Fitting a minibinder to a CheW-like domain

A phenylalanine sits in a loop of our target, a bacterial CheW-like domain-containing protein, amid a stretch of leucines and isoleucines bordered by lysine and arginine. Across this site lie the two helices of a 73-residue minibinder. Every structure and every verdict on binding here comes from computation rather than experiment.

The target reads: MEFVLFIVGSIHFGIKLEDVIEIFDAPQMIGHRFLFRDNDLDVVYLSALFGIEDDFGQPQGDSISGRIATTEKKNIIVSRINGVEKAVVVDNVSEIKRIEPSQIKKLPELIQSLVRAKCFWGAVKEGDRLRLLVDMNGLE

The starting binder reads: NEEEEEDEDEELDRFFEKVEKELEKEYKKVEKEFEKLKKKGGDSEEIEKEFGRALNRIFVRIWKKEVEKLKSQ

Predicted starting complex, target first:
Amino acid sequence: MEFVLFIVGSIHFGIKLEDVIEIFDAPQMIGHRFLFRDNDLDVVYLSALFGIEDDFGQPQGDSISGRIATTEKKNIIVSRINGVEKAVVVDNVSEIKRIEPSQIKKLPELIQSLVRAKCFWGAVKEGDRLRLLVDMNGLE
Amino acid sequence: NEEEEEDEDEELDRFFEKVEKELEKEYKKVEKEFEKLKKKGGDSEEIEKEFGRALNRIFVRIWKKEVEKLKSQ
């Protein structure tokens, strides 16, 4: 099963490749809409949706160059979410990787029952990392 | 080998148990706050959406914290 692997903040995520239409390098300035094949798509920032601070402003108030250096290029994942195409902004798309079902640990039922949104479903251990698997259709 | 795989499964199970305990504590706190909002006559449908969003943010925060603990061990 192939996954698009990406990062938001310090958290490693994965989504099924079958849920991804296309991946772009995002411009530094992204508004509320993203033009894709003559259609304006709604923009969704996963950092805002999940309450993830971009590096917590660690180099805050430093020189202008320092603040500009933390304004890194982001990626846009165009995905169909409940029948609607949306532009999902993430910090960095790392790679597309095949992950065998035996490598996936499903989230326990208790966690899933406590989290009302059904977007988080599994985890994959990658050495010292633990990657959280997301179903884009569960974001609403 | 098979013994090494079982050790990783146990480590993940303990990780999930820690996440479950923290999540359950936060859930009870947030549930009480959102029940108060419903009793004040707010829009119940909108309150349930905000409740779900709050739970997602809490889960992600707990996930990040527990992953960082694994790296420091």
């Amino acid at each position: 099963m192939e996954f698009v692997l990406f990062i938001v903040g310090s958290i490693h995520f994965g989504i099924k490749l079958e849920d991804v239409i296309e991946i772009f390098d995002a411009p530094q300035m992204i508004g509320h809409r993203f033009l894709f094949r003559d259609n304006d798509l709604d923009v969704v920032y996963l950092s805002a949706l999940f309450g993830i601070e971009d590096d917590f402003g660690q180099p805050q108030g430093d020189s202008i160059s320092g603040r500009i250096a933390t304004t890194e290029k982001k990626n846009i994942i165009v995905s169909r979410i409940n029948g609607v195409e949306k532009a999902v902004v993430v910090d960095n798309v790392s790679e597309i990787k095949r992950i065998e079902p035996s490598q996936i640990k499903k989230l326990p039922e208790l966690i899933q029952s406590l989290v009302r949104a059904k977007c988080f479903w599994g985890a994959v251990k990658e050495g010292d990392r633990l990657r959280l698997l997301v179903d884009m259709n569960g974001l609403e | 080998n098979e013994e090494e795989e079982e050790d990783e499964d146990e480590e993940l199970d303990r990780f999930f148990e820690k996440v479950e305990k923290e999540l359950e504590k936060e859930y009870k706190k947030v549930e009480k706050e959102f029940e108060k909002l419903k009793k004040k006559g707010g829009d119940s449908e909108e309150i349930e959406k905000e409740f779900g969003r709050a739970l997602n943010r809490i889960f992600v925060r707990i996930w990040k914290k527990e992953v960082e603990k694994l790296k420091s061990q």

Mutations are always in the binder. We compare each variant with the reference, the best design so far, which is initially the starting binder.

We begin with histidine in place of Arg57, which lies against the target's Phe50 and Gly51. This variant is predicted to bind as strongly as the reference, which stays. Histidine keeps those contacts and hydrogen bonds to the target backbone at Leu49 and Gly51, so arginine's charge seems dispensable.

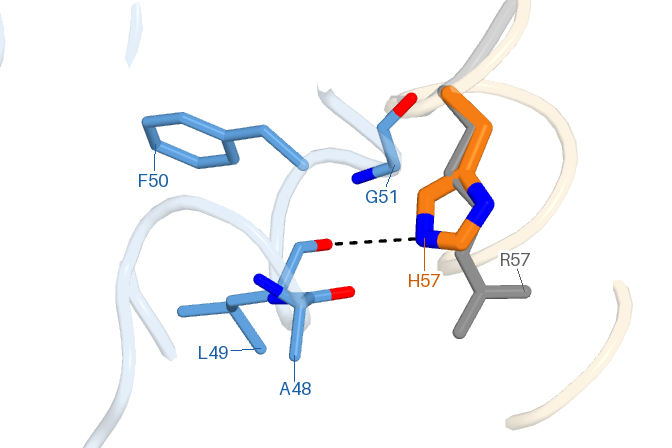
Histidine in place of Arg57 beside the target's Leu49, Phe50 and Gly51, with the old side chain gray, the new one orange and the target blue. Here and below, any dashes link polar atoms that lie close in one sampled model; some don't hold up in repeat predictions, and the text doesn't count them.

Next comes tryptophan in place of Phe15, which rests on the target's Leu130. Against the reference, this is predicted to be a poorer binder, and we drop it. Tryptophan touches the same leucine and nothing new. Its larger ring may fit awkwardly, though the contacts don't show why.

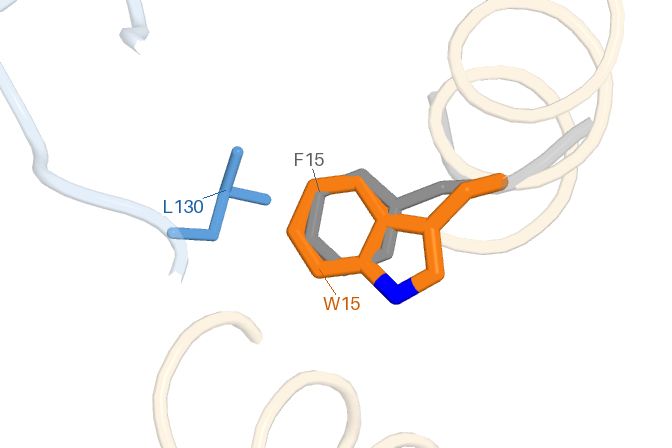
Tryptophan in place of Phe15, with the target's Leu130.

Now take leucine in place of Phe16, glycine in place of Glu35 and leucine in place of Lys71. Phe16 covers the target's Lys105, Leu107 and Pro108, Glu35 has no lasting contact, and Lys71 grazes the target's Asp128. Put simply, the binder should stick just as before, and the reference stands. Leu16 loses the target's Leu107, Leu71 settles against Asp128, and the binder's Asp9 gains a salt bridge to Lys105. Gains and losses may cancel.

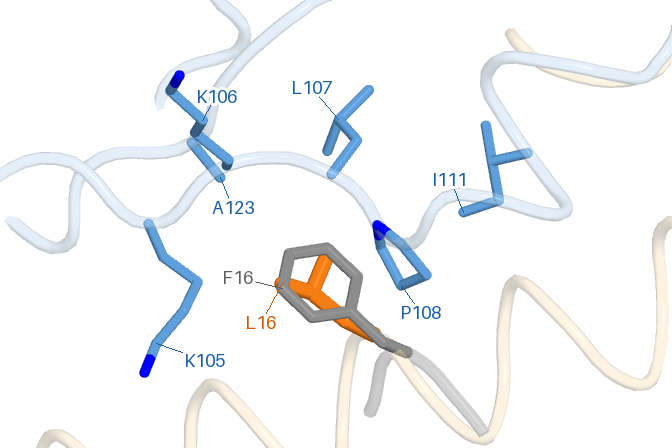
Leucine in place of Phe16, with the target's Lys105, Leu107 and Pro108.

We try aspartate in place of Glu8, which has no consistent partner on the target. Predicted affinity holds, and we keep the glutamate. Aspartate touches the target's Lys125, but this peripheral contact apparently adds little.

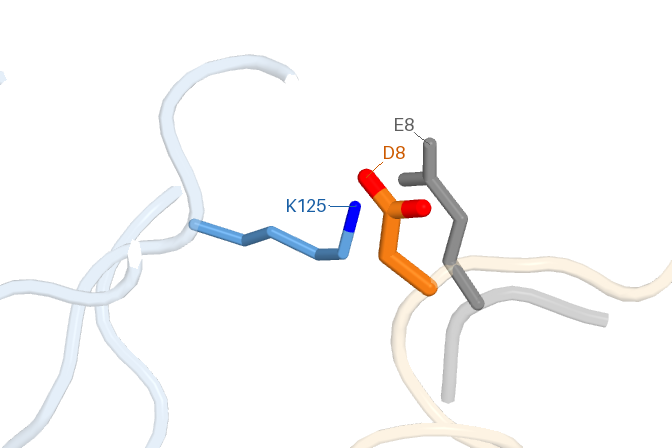
Aspartate in place of Glu8, with the target's Lys125.

Consider phenylalanine in place of Glu11, tyrosine in place of Glu20 and valine in place of Leu55. On the target, Glu11 only brushes Lys125, Glu20 lies over Pro108, Leu110 and Ile111, and Leu55 meets Arg116. With these mutations, binding is expected to improve, and this variant becomes the reference.

Phe11 now leans on the target's Lys125, Tyr20 spans Leu110, Ile111 and Leu114, and Val55 meets Val115. The binder's Phe16 also reaches the target's Ile111 and Ala123, and its Asp9 pairs with Lys105. A ring plausibly suits the greasy patch under position 20 better than a carboxylate, which is costly to strip of water. Still, no single mutation can take the credit.

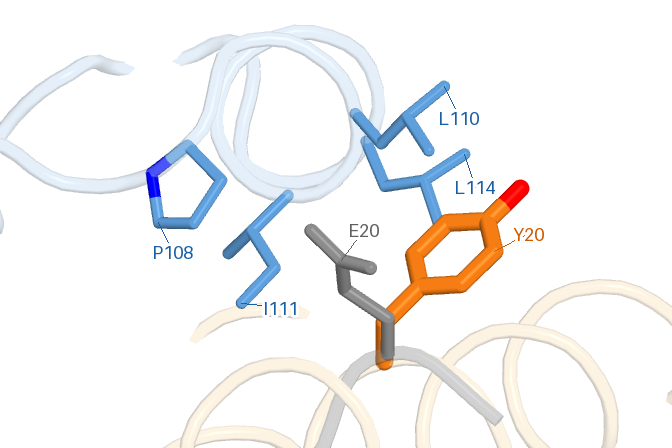
Tyrosine in place of Glu20, with the target's Pro108, Leu110, Ile111 and Leu114.

Here is leucine in place of Lys71 alone, where the lysine now makes no lasting contact. The variant is computed to bind as strongly as the reference and is set aside. Leucine merely skims the target's Asp128, probably too far out to matter.

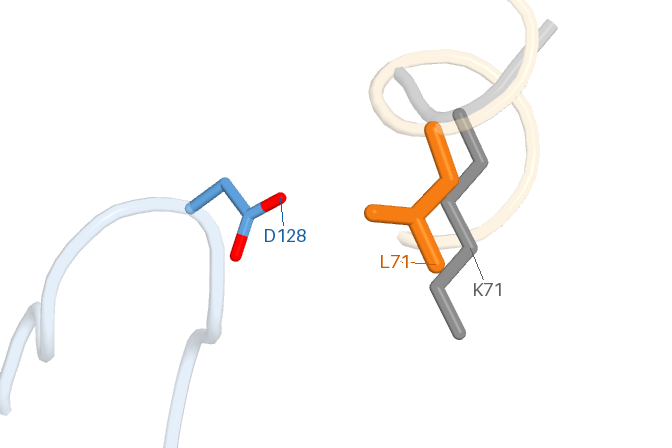
Leucine in place of Lys71, with the target's Asp128.

Next we combine tryptophan in place of Phe16, methionine in place of Leu23 and leucine in place of Asn56. Phe16 covers the target's Lys105, Leu107, Pro108, Ile111 and Ala123, while Leu23 touches Leu114 and Asn56 touches Phe120. The prediction is an unchanged binder, so the reference remains. Trp16 gives up Lys105 but hydrogen bonds to the backbone of the target's Lys106, and Met23 and Leu56 keep the old partners. Unlike position 15, position 16 seems to have room for tryptophan.

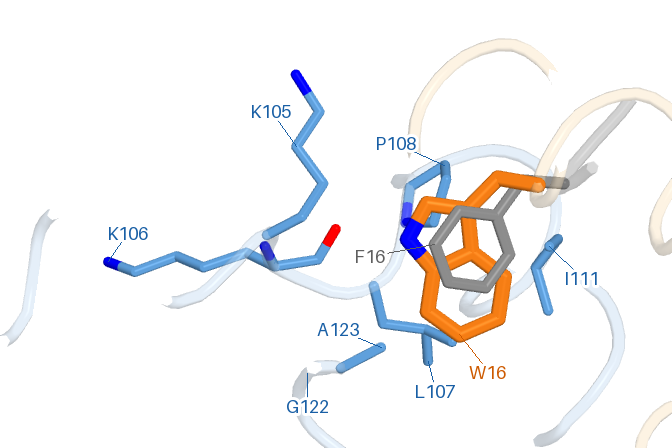
Tryptophan in place of Phe16, with the target's Lys105, Lys106, Leu107, Pro108, Ile111 and Ala123.

What about phenylalanine in place of Tyr20, which spans the target's Leu110, Ile111 and Leu114? The modelled binder sticks just as before, and tyrosine stays. Phenylalanine covers the same residues, suggesting that the hydroxyl contributes little.

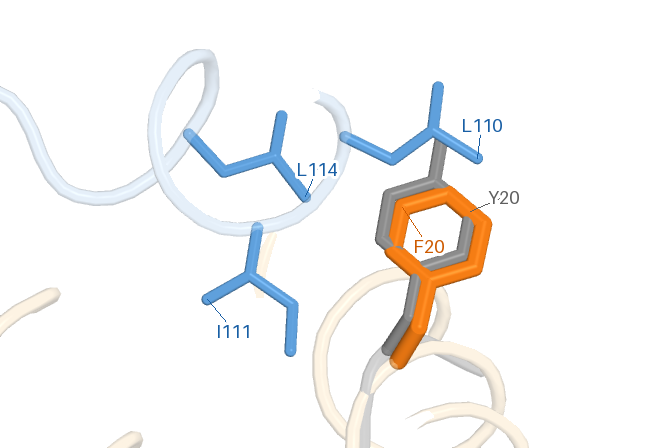
Phenylalanine in place of Tyr20, with the target's Leu110, Ile111 and Leu114.

Now we have isoleucine in place of Glu5, tyrosine in place of Arg57 and alanine in place of Trp63. Glu5 has no regular partner, Arg57 meets the target's Phe50 and Gly51, and Trp63 lies across its Ala123, Leu130, Arg131 and Leu132. Predicted affinity falls sharply, and we discard the variant. Ile5 remains unengaged and Tyr57 keeps arginine's partners, but Ala63 hardly reaches even Leu132. Stripping a large ring from this strand surface is the likeliest cause, although it is not tested alone.

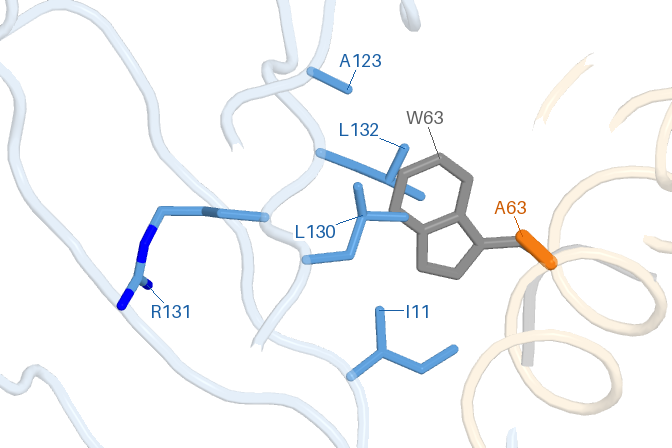
Alanine in place of Trp63, with the target's Ala123, Leu130, Arg131 and Leu132.

We turn to phenylalanine in place of Tyr27, a neighbor of the target's Leu114. With this mutation, binding is expected to stay about the same, and the reference is unchanged. The ring still meets Leu114, so this hydroxyl also looks optional.

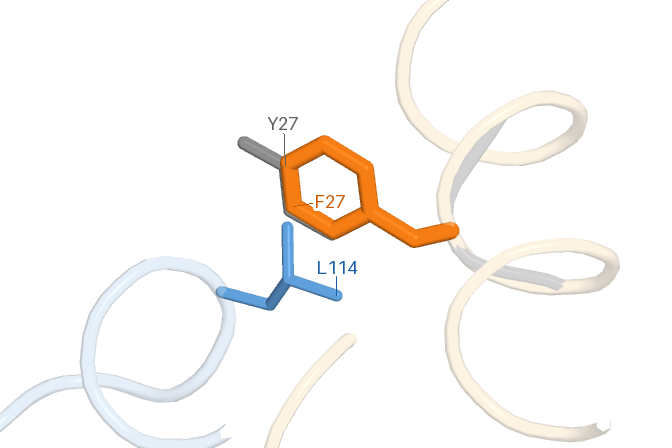
Phenylalanine in place of Tyr27, with the target's Leu114.

Take leucine in place of Phe16, glutamate in place of Tyr20 and phenylalanine in place of Trp63. The original rings cover, respectively, the target's surface around Pro108, its helix around Ile111 and its strands around Leu130. This variant is predicted to bind more weakly than the reference and goes no further. On the target, Leu16 loses Ile111 and Ala123, Glu20 loses Leu114, and Phe63 keeps Leu132 and finds Ile11 but leaves Ala123, Leu130 and Arg131. Thinner hydrophobic coverage probably explains the decline, though we cannot apportion it.

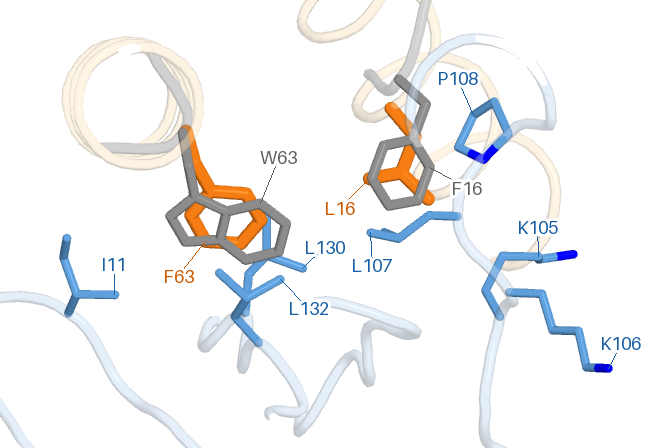
Leucine in place of Phe16 and phenylalanine in place of Trp63, with the target's Ile11, Leu107, Pro108, Leu130 and Leu132.

Next is aspartate in place of Gly52, which has no stable contact with the target. The prediction is a better binder, and it becomes the reference. Aspartate forms a salt bridge with the target's Arg116, which also pairs with the binder's Glu48. This mutation comes alone, so the gain belongs to it. The charge pair is the likely reason, and replacing a flexible glycine may also steady the helix.

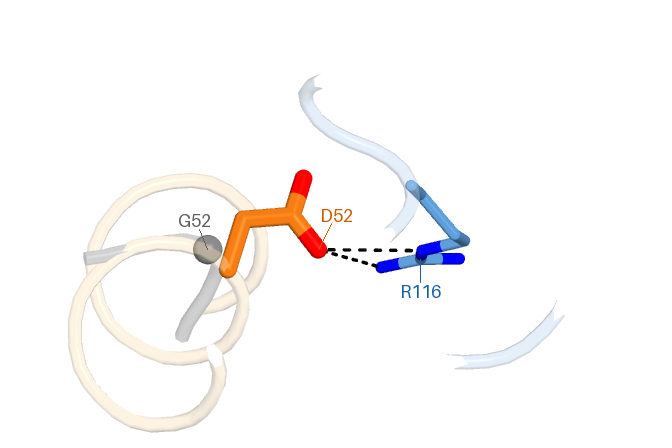
Aspartate in place of Gly52, with the target's Arg116.

We try serine in place of Asp9, which forms a salt bridge with the target's Lys105. Put simply, the binder is modelled to stick just as before, and aspartate stays. Serine hydrogen bonds to that lysine, and the binder's Asp13 still offers it a negative charge, which may be enough.

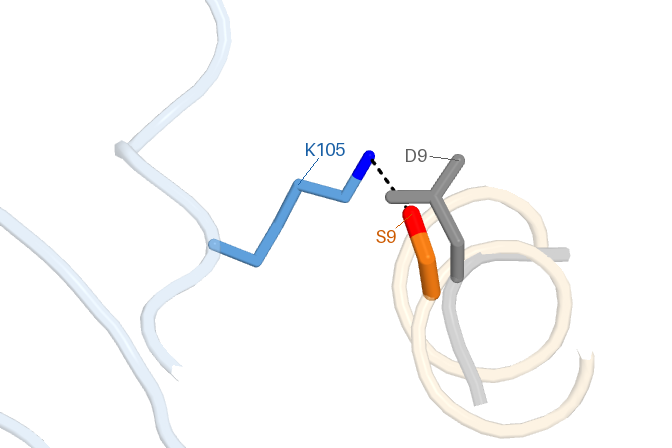
Serine in place of Asp9, with the target's Lys105.

We revisit tryptophan in place of Phe15, which still rests on the target's Leu130. Computed affinity decreases, so phenylalanine remains. Again the larger ring finds no new partner. The contacts leave the penalty unexplained, but it now appears in two backgrounds.

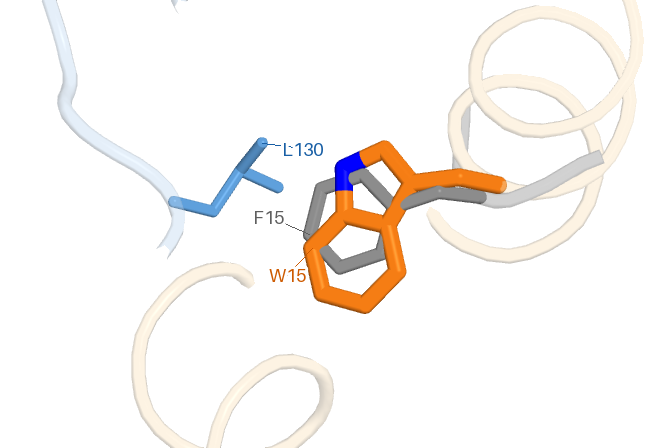
Tryptophan in place of Phe15 in the current reference, with the target's Leu130.

We also revisit aspartate in place of Glu8, which now touches the target's Lys125. Binding is expected to stay about the same, and the reference holds. Aspartate does form a salt bridge with Lys125, but a charge pair at the edge may gain little over contact with water.

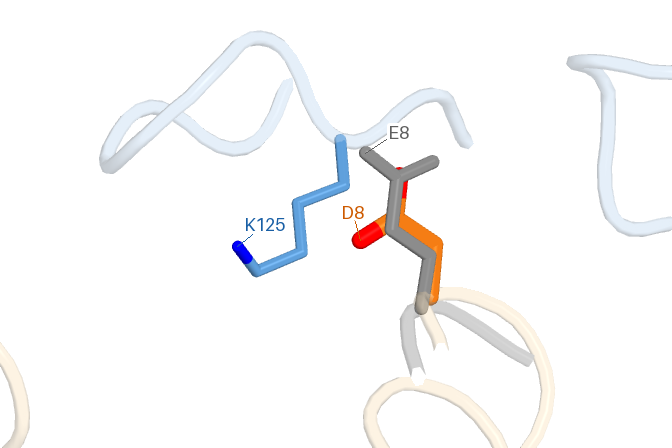
Aspartate in place of Glu8 in the current reference, with the target's Lys125.

Now consider leucine in place of Phe16, serine in place of Tyr20 and histidine in place of Arg57. The two rings cover the target from Lys105 to Leu114, and Arg57 adjoins its Phe50 and Gly51. This variant is predicted to bind more weakly than the reference, and we leave it behind. Leu16 loses the target's Leu107 and Ile111, Ser20 only grazes the surface, and the binder's Val19 slips off Ile111. His57 keeps arginine's partners and hydrogen bonds to the backbone of the target's Leu49. Since Leu16 and His57 each appeared in variants that matched their reference, suspicion falls mainly on losing the ring at position 20.

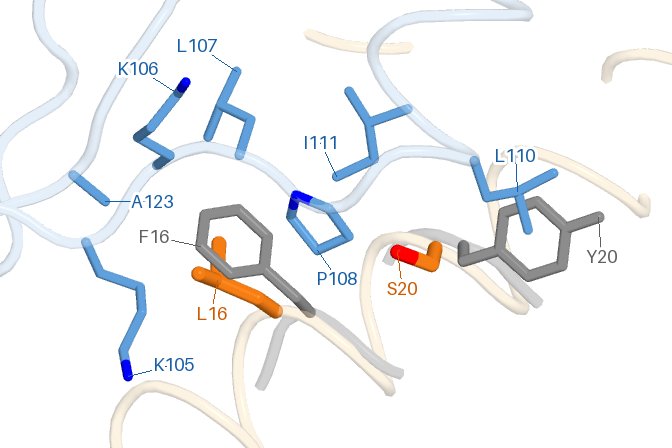
Leucine in place of Phe16 and serine in place of Tyr20, with the target's Leu107, Pro108, Leu110 and Ile111.

Then come methionine in place of Phe15, glutamine in place of Phe59 and leucine in place of Lys64. On the target, Phe15 touches Leu130, Phe59 nestles among Ile111, Val115, Phe120 and Leu132, and Lys64 meets Ile11. The prediction is a far poorer binder, so the reference stays. Gln59 retains only Phe120, Met15 scarcely reaches Leu130, and Leu64 still meets Ile11. A polar amide in so hydrophobic a spot is probably the main cost, though the other mutations may contribute.

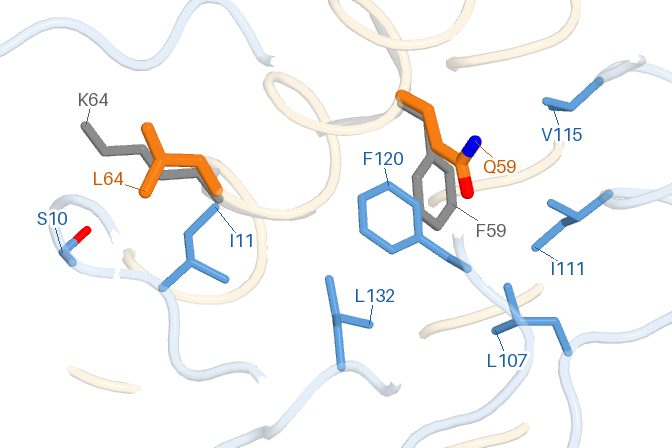
Glutamine in place of Phe59 and leucine in place of Lys64, with the target's Ile11, Ile111, Val115, Phe120 and Leu132.

The best design overall therefore carries phenylalanine in place of Glu11, tyrosine in place of Glu20, aspartate in place of Gly52 and valine in place of Leu55. It is predicted to bind more strongly than the starting binder, with a confidently modelled interface.

Its sequence reads: NEEEEEDEDEFLDRFFEKVYKELEKEYKKVEKEFEKLKKKGGDSEEIEKEFDRAVNRIFVRIWKKEVEKLKSQ

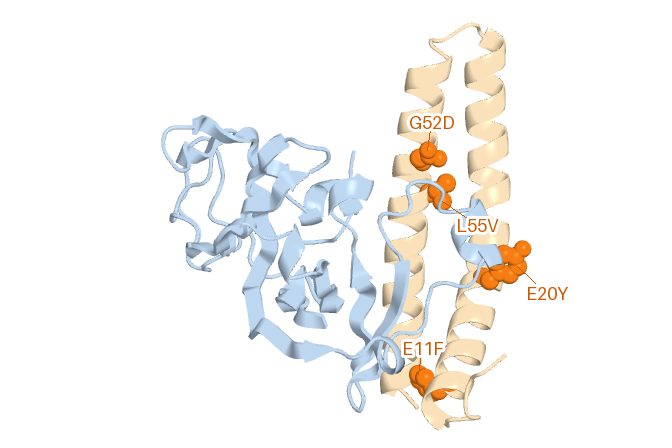
The final complex, with the target pale blue, the binder pale orange and the side chains that differ from the start as orange spheres.

So what does this target want? The predictions favor large hydrophobic side chains at the center of the binder's interface: Phe59 against the target's Ile111, Val115, Phe120 and Leu132, and Trp63 across its Leu130 and Leu132. They favor tyrosine or phenylalanine at position 20, over the target's Leu110, Ile111 and Leu114, and phenylalanine at position 15. Position 16 appears more forgiving, though rings cover more of the target there than leucine does. Around this core, they favor aspartate at position 52, facing the target's Arg116, while the binder's positions 8, 9, 27, 57 and 71 tolerate the substitutions tested singly.

The predictions argue against tryptophan at position 15, and against small or polar residues at positions 20, 59 and 63, although the evidence for those three comes from combined mutations.